The target was a phosphoribosyl-dephospho-CoA transferase from Pseudomonadota: MPAPRPHDLLFTHRPDAFTADGVRPDWLDPRAPLVVRRAATPPGIVPAGARGLQRNERCKGHLALDAVASIVTPRMLAARAQAATGDLPCIAALRALAPRLDLLGVDWGPTGGAGYWLACGLPVLRATSDLDLLVRLPRRPAAGVLAALAALQDGQPCRIDIQLDTGAGGFALAEHARGGRVLLKTDAGPRLVDDPWEAA

The starting design was an 80-residue minibinder: GAEYPFDLDDFDFEGDDEDPEDVRRELRRALREFRRRAGGIPPEIRREAIELAERRLGDPFARPRYLRQALEILRELLAQ

Predicted structure:
Amino acid sequence: MPAPRPHDLLFTHRPDAFTADGVRPDWLDPRAPLVVRRAATPPGIVPAGARGLQRNERCKGHLALDAVASIVTPRMLAARAQAATGDLPCIAALRALAPRLDLLGVDWGPTGGAGYWLACGLPVLRATSDLDLLVRLPRRPAAGVLAALAALQDGQPCRIDIQLDTGAGGFALAEHARGGRVLLKTDAGPRLVDDPWEAA
Amino acid sequence: GAEYPFDLDDFDFEGDDEDPEDVRRELRRALREFRRRAGGIPPEIRREAIELAERRLGDPFARPRYLRQALEILRELLAQ
């Protein structure tokens, strides 16, 4: 089984293996997946977060890697995107964008609330929800790819947030498009960098 | 690029139902406080945290989640 990466969703057969950073909340649902976070952890430990139905129900913690039963990645959720039903703006945007993202040939997928809903069906989305997308780009992409991704955001019924992940960390496409330095979010914390593919 | 000794990821940020002007007001207040109290923070880290906050405040289209990222960085540095 490949190692979990930030934004992957983890299903566990041992829900008590999730250790909350603080007081364990009473809203934890053992059938709901955990979201992989960005943090430094010892080997065999995955930084994870639990979310509930309410926007403020978020709990940071960690999960032993041997408690992971299955992993649902953003790329796997992308494969479900065109079949997603419902009339929420973020879901309509996802259906419309999926074939265009597929044609670009990038490793993409929904994250955030849309990804969570696609993975487990829990009603976490609102009419005002953004559509969060992740694109994994371990190497600097070919010329024009970033401009093409940025153009996909136009004309959508909700805001589209595109995060890029280099393997070393994640950053916002919109911030990179403004020019100058970007905030790269890494497992060792955030860093302000000139070039997210050359951050060392 | 300065490394900050705390976690930051997308898990905790809620951007789509906040009023951006409320978050800008909080960030401006936090930036003023940071400038007053940051004397013990290494100069490179201090300068970069201010740069980020000013870039986000200077973007008229900055979404609340990005304003909150800058805000959280300022707060975490002062808590060190």
């Amino acid at each position: 089984m490949p190692a979990p990466r930030p934004h992957d969703l983890l299903f566990t057969h041992r829900p008590d293996a999730f250790t909350a950073d603080g007081v364990r909340p009473d809203w934890l649902d053992p059938r709901a997946p955990l979201v992989v976070r960005r943090a430094a952890t010892p080997p065999g430990i995955v930084p994870a977060g639990a979310r509930g139905l309410q926007r403020n129900e978020r709990c940071k913690g960690h999960l032993a890697l041997d408690a992971v039963a299955s992993i649902v990645t953003p790329r796997m959720l992308a494969a479900r995107a065109q079949a997603a039903t419902g009339d929420l703006p973020c879901i309509a945007a996802l259906r419309a964008l999926a074939p265009r993202l597929d044609l670009l040939g990038v490793d993409w997928g929904p994250t955030g609330g849309a990804g969570y809903w696609l993975a487990c069906g829990l009603p976490v989305l609102r009419a005002t929800s953004d559509l969060d997308l992740l694109v994994r780009l371990p190497r600097r992409p070919a010329a024009g790819v970033l401009a093409a991704l940025a153009a996909l955001q136009d004309g959508q019924p909700c805001r589209i947030d595109i995060q890029l992940d280099t393997g070393a960390g994640g950053f916002a496409l919109a911030e990179h498009a403004r020019g100058g330095r970007v905030l790269l979010k890494t497992d060792a914390g955030p860093r302000l960098v000139d070039d997210p593919w050359e951050a060392a | 690029g300065a490394e900050y000794p705390f976690d930051l990821d997308d898990f905790d940020f809620e951007g789509d139902d906040e009023d951006p002007e409320d978050v800008r007001r909080e960030l401006r207040r936090a930036l003023r406080e940071f400038r007053r109290r940051a004397g013990g923070i290494p100069p490179e880290i201090r300068r970069e945290a201010i740069e980020l906050a000013e870039r986000r405040l200077g973007d008229p289209f900055a979404r609340p989640r990005y304003l909150r990222q800058a805000l959280e960085i300022l707060r975490e540095l002062l808590a060190q």

At the site, the binder's acidic N-terminal loop ran past target Pro190 and across a basic surface formed by Arg37, Arg55, Arg58 and Lys60. Its second and third helices met target Arg178, Arg181, Leu183 and an acidic cluster of Asp130, Asp132 and Asp161. All structures and binding outcomes here were computed, not measured. Substitutions were made in the binder, and each candidate was compared with the working design, the best so far.

## Candidate 1

F6L with R65Y gave a large predicted loss. Binder Phe6 had rested against target Pro190, while Arg65 had formed salt bridges with the target's acidic cluster. The variant could not be placed reliably, so lost charge pairing was only a plausible explanation.

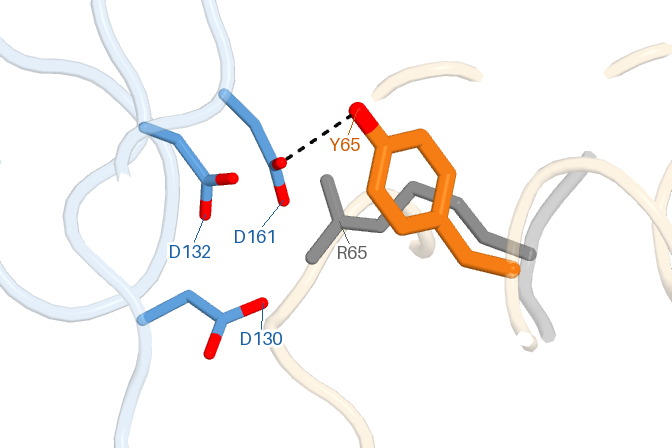
R65Y is shown near target Asp130, Asp132 and Asp161, with the old side chain gray, the new one orange and target residues blue. In every panel, a dashed line is a polar contact in that particular model; only those that persist from model to model count as bonds in the text.

## Candidate 2

F11K and Y66V were strongly disfavored by the calculation. Binder Phe11 had nestled among target Val35, Arg37, Gly49 and Arg58, and binder Tyr66 had hydrogen-bonded to target Asp161 and Gln163. No dependable binding geometry emerged, but lysine probably suited the basic surroundings poorly, and valine lacked tyrosine's hydroxyl.

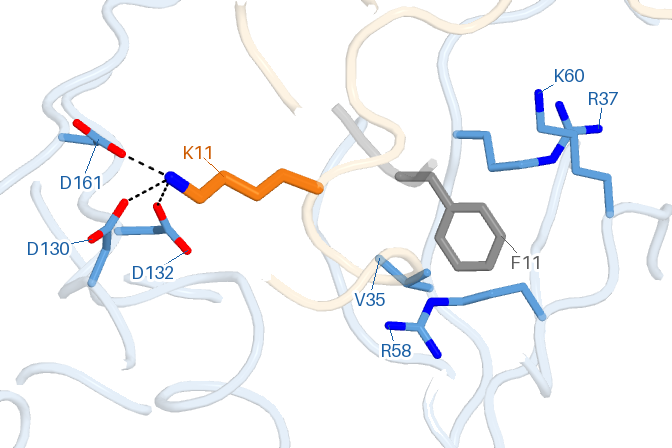
F11K is shown with target Val35, Arg37, Arg58 and Lys60.

## Candidate 3

Y4F with E14D produced a predicted gain and became the working design. Binder Phe4 kept the backbone hydrogen bond to target Pro190 and added nonpolar contact with Leu183. Further along the loop, Glu14 had only grazed target Arg58, whereas Asp14 formed a salt bridge with it and lay against target Arg55. Either change may have outweighed the salt bridges lost at binder Glu3 and Asp9.

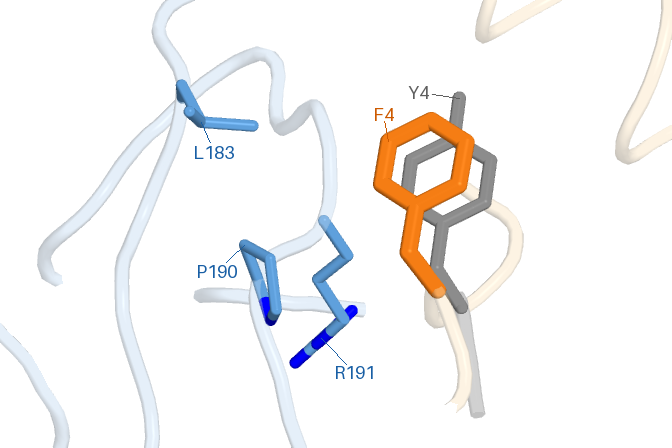
Y4F is shown with target Leu183, Pro190 and Arg191.

## Candidate 4

F13T and R65Y were predicted to weaken binding. Binder position 13 made little contact with either side chain. In the third helix, Tyr65 hydrogen-bonded to target Lys185 but gave up the salt bridges to Asp132 and Asp161, suggesting that a neutral ring served this acidic patch poorly.

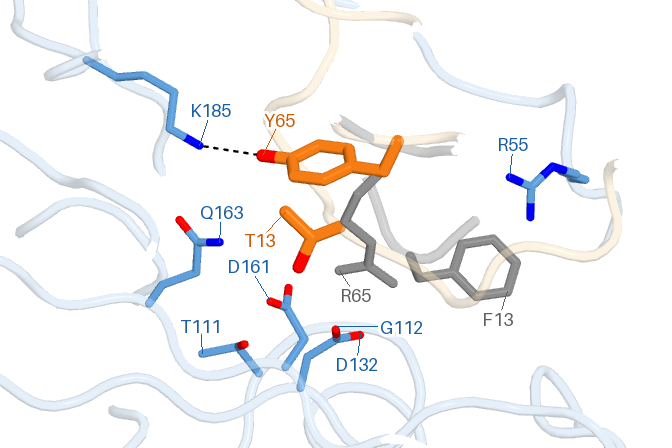
F13T and R65Y are shown with target Thr111, Asp132, Asp161 and Lys185.

## Candidate 5

A large predicted loss followed R65V and Y66E. Binder Val65 made no lasting contact, and Glu66 lost the tyrosine's packing and hydrogen bond with target Asp161. Removing a positive charge and adding a negative one beside the target's aspartates probably made their charges less compatible.

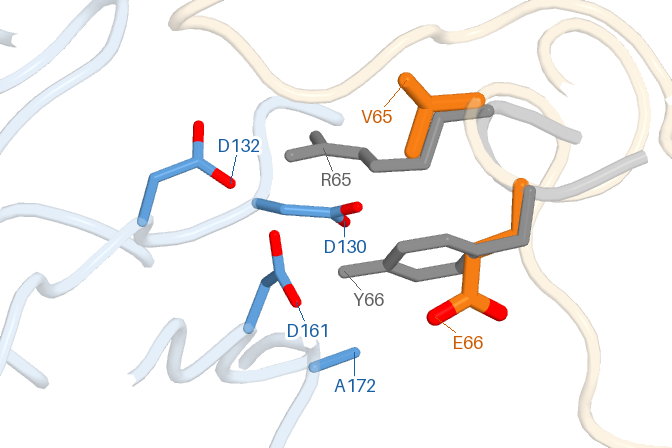
R65V and Y66E are shown with target Asp130, Asp132, Asp161 and Ala172.

## Candidate 6

The calculation strongly disfavored F4Y with D7W. Binder Tyr4 lost contact with target Leu183 and the backbone bond to Pro190. Asp7 had engaged target Ala39 and Lys60, but Trp7 lay against target Ala188 instead. Since tyrosine had supported that backbone bond in the starting design, the bulky tryptophan may have displaced the loop.

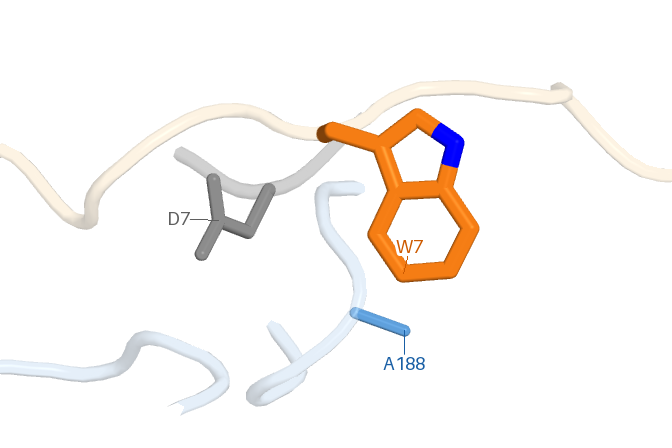
D7W is shown near target Ala188, with the old binder laid onto the new pose.

## Candidate 7

F13W with R55E gave a predicted loss. Binder Trp13 gained contact with target Arg51. In the second helix, however, Glu55 lost the arginine's hydrogen bonds to the target backbone at Gly179 and Arg181. Glutamate's side chain cannot donate such bonds, which may have mattered more than its attraction to nearby arginines.

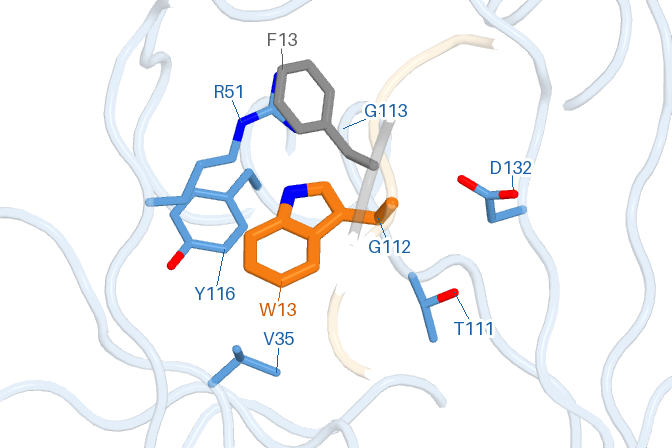
F13W is shown with target Val35, Arg51, Thr111 and Tyr116.

## Candidate 8

F6D and F11V left predicted binding about the same and were not kept. The smaller Val11 still touched target Val35, Gly49 and Arg58, but no longer Arg37. Binder Asp6 formed a salt bridge with that arginine and a backbone hydrogen bond to target Lys60, possibly offsetting the reduced packing.

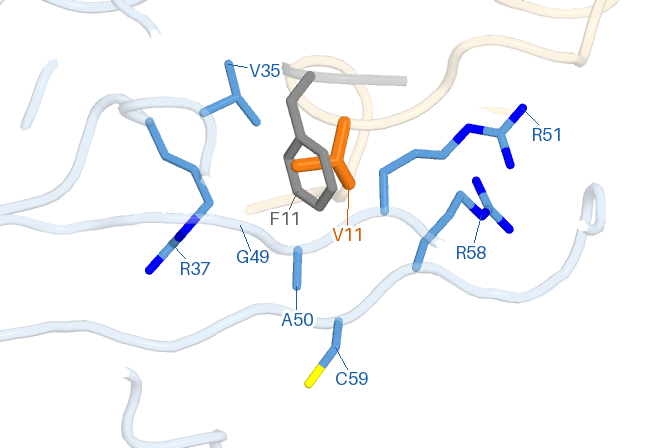
F11V is shown with target Val35, Arg37, Gly49 and Arg58.

## Candidate 9

F4L with D7E was disfavored by the calculation. Binder Leu4 held on to target Pro190 but no longer reached Leu183. Glu7 traded a backbone bond to target Lys60 for a salt bridge with Arg37. Losing the aromatic ring was a plausible cause, although the pair did not isolate it.

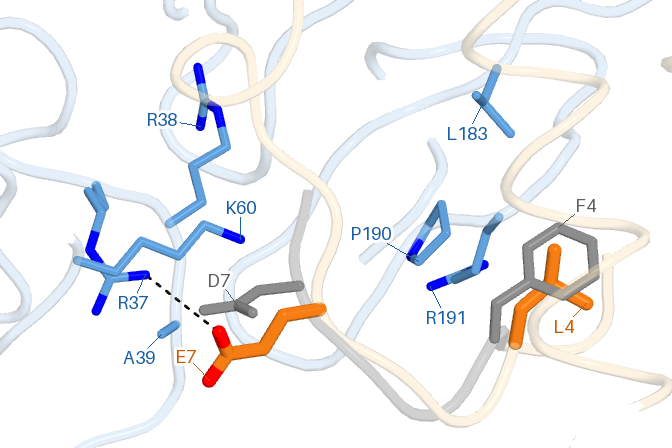
F4L and D7E are shown with target Arg37, Lys60, Leu183 and Pro190.

## Candidate 10

D7E and E48D were predicted to strengthen binding, and both entered the working design. Binder Glu7 again reached target Arg37. In the second helix, Asp48 kept the salt bridge to target Arg181 and added contact with Leu192. The contrast with candidate 9 suggested that the substitution accompanying D7E decided the outcome.

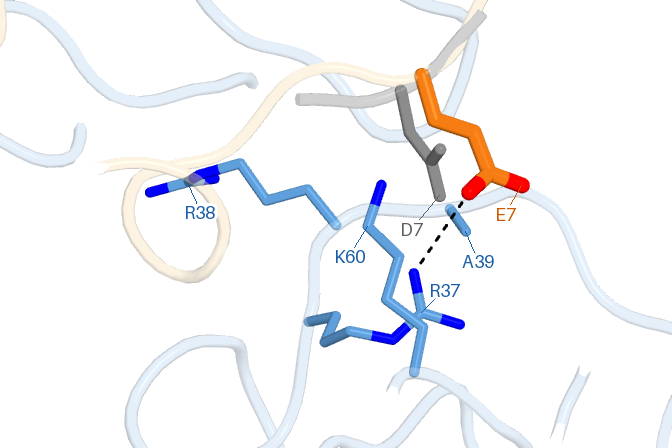
D7E is shown with target Arg37, Arg38, Ala39 and Lys60.

## Candidate 11

G1E and E51M led to a predicted loss. Binder Gly1 had shared a backbone hydrogen bond with target Leu192, whereas Glu1 found no stable partner. In the second helix, neutral Met51 lost the salt bridge to target Arg181 and only brushed Leu192. Either loss could have contributed.

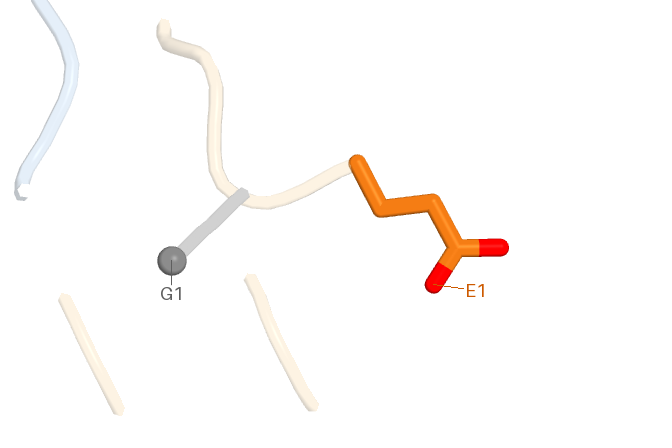
G1E is shown with the old binder laid onto the new pose and no target residue close enough to draw.

## Candidate 12

F11I with R56H was predicted to weaken binding. Binder Ile11 touched only target Val35, giving up the ring's broad contact with Arg37, Gly49, Arg58 and their neighbors. In the second helix, His56 lost the salt bridge to target Glu175. Because valine at position 11 had been tolerated in candidate 8, removal of the ring was not clearly responsible.

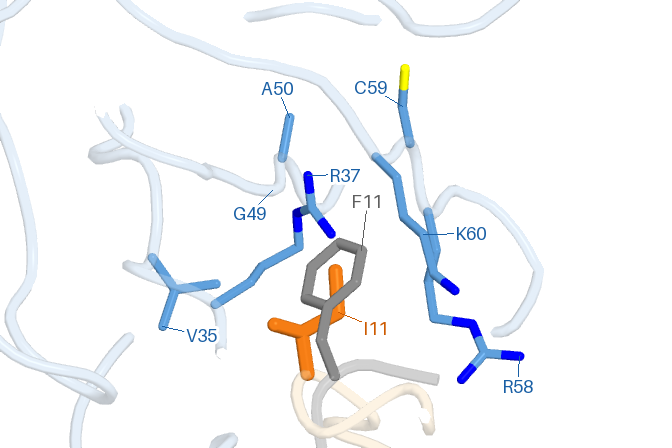
F11I is shown with target Val35, Arg37, Gly49 and Arg58.

## Candidate 13

The calculation disfavored D48E with R65K. Binder Glu48 still paired with target Arg181 but lost contact with Leu192, while binder Lys65 preserved the salt bridges to target Asp132 and Asp161. The contacts explained little here, though the lost packing or lysine's different bonding geometry may have mattered.

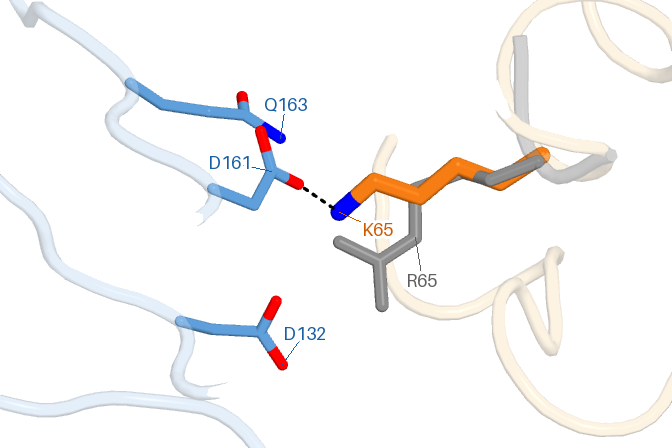
R65K is shown with target Asp132, Asp161 and Gln163.

## Candidate 14

D10Y and D14Q made no appreciable predicted difference and were not carried forward. Binder Tyr10 leaned on target Arg37 in place of His7, Gln163 and Lys185, and binder Gln14 lost salt bridges to target Arg51, Arg55 and Arg58. New salt bridges from binder Glu7 to target Lys60 and from binder Arg65 to target Asp130 may have compensated.

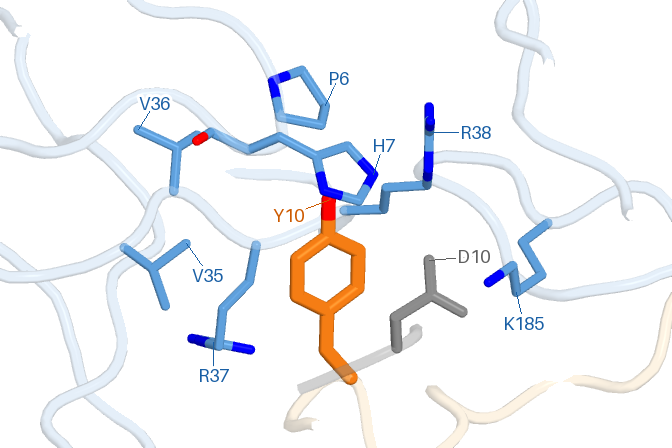
D10Y is shown with target His7, Arg37 and Lys185.

## Candidate 15

F6V with E72K was favored by the calculation and became the working design. Binder Val6, like the phenylalanine before it, only skimmed target Gly189 and Pro190. In the third helix, Glu72 had lacked a steady partner, and Lys72 sat near the like-charged target Lys60. These contacts did not explain the predicted gain, which may have been indirect: binder Glu7 gained a salt bridge to target Lys60, and binder Glu3 settled against target Gly189.

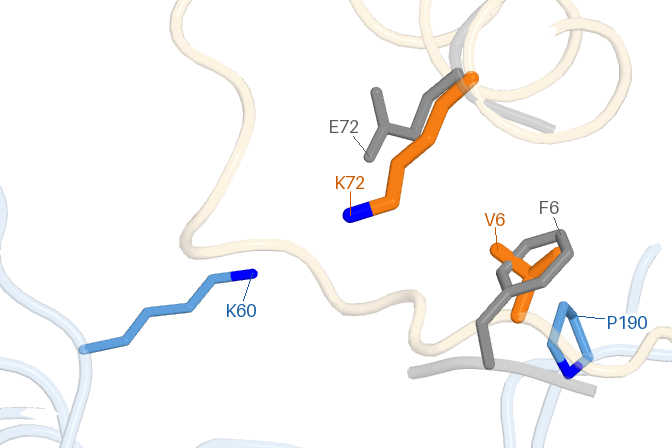
F6V and E72K are shown with target Lys60 and Pro190.

## The final design and the target's preferences

The best design combined Y4F, F6V, D7E, E14D, E48D and E72K, for a large predicted gain over the start: GAEFPVELDDFDFDGDDEDPEDVRRELRRALREFRRRAGGIPPEIRRDAIELAERRLGDPFARPRYLRQALKILRELLAQ

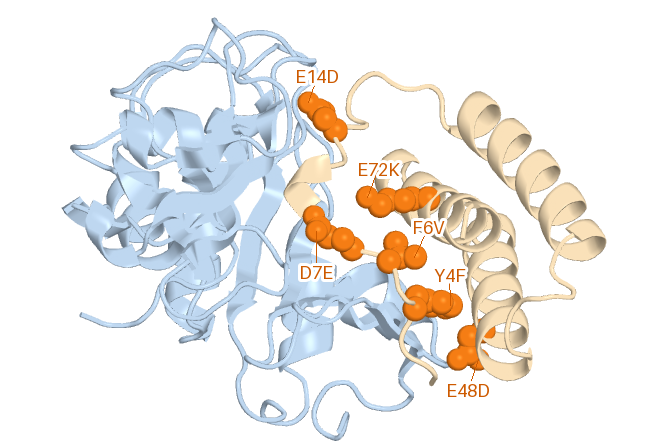
The final complex is shown with the target pale blue, the binder pale orange and the side chains that differ from the start as orange spheres.

The predictions favored a binder that matched each patch of the site, although paired substitutions left individual contributions uncertain. In the binder's loop, they favored Phe4 against target Leu183 and Pro190, a nonpolar residue at position 11 near target Val35 and Gly49, and acidic residues at 7 and 14 facing the basic surface. Phenylalanine made the broadest contact at 11, but valine there, like neutral residues at 10 and 14, was tolerated in one pairing.

In the helices, they favored binder Asp48 and Glu51 beside target Arg181, and arginines at 55 and 56 to engage the target backbone and Glu175. Binder Arg65 and Tyr66 suited the target's acidic cluster, and every candidate that replaced Arg65 was disfavored, even with lysine. The predictions also argued against leucine at position 4, a bulky ring at 7, a positive charge at 11, methionine at 51, and a negative charge at 55 or 66.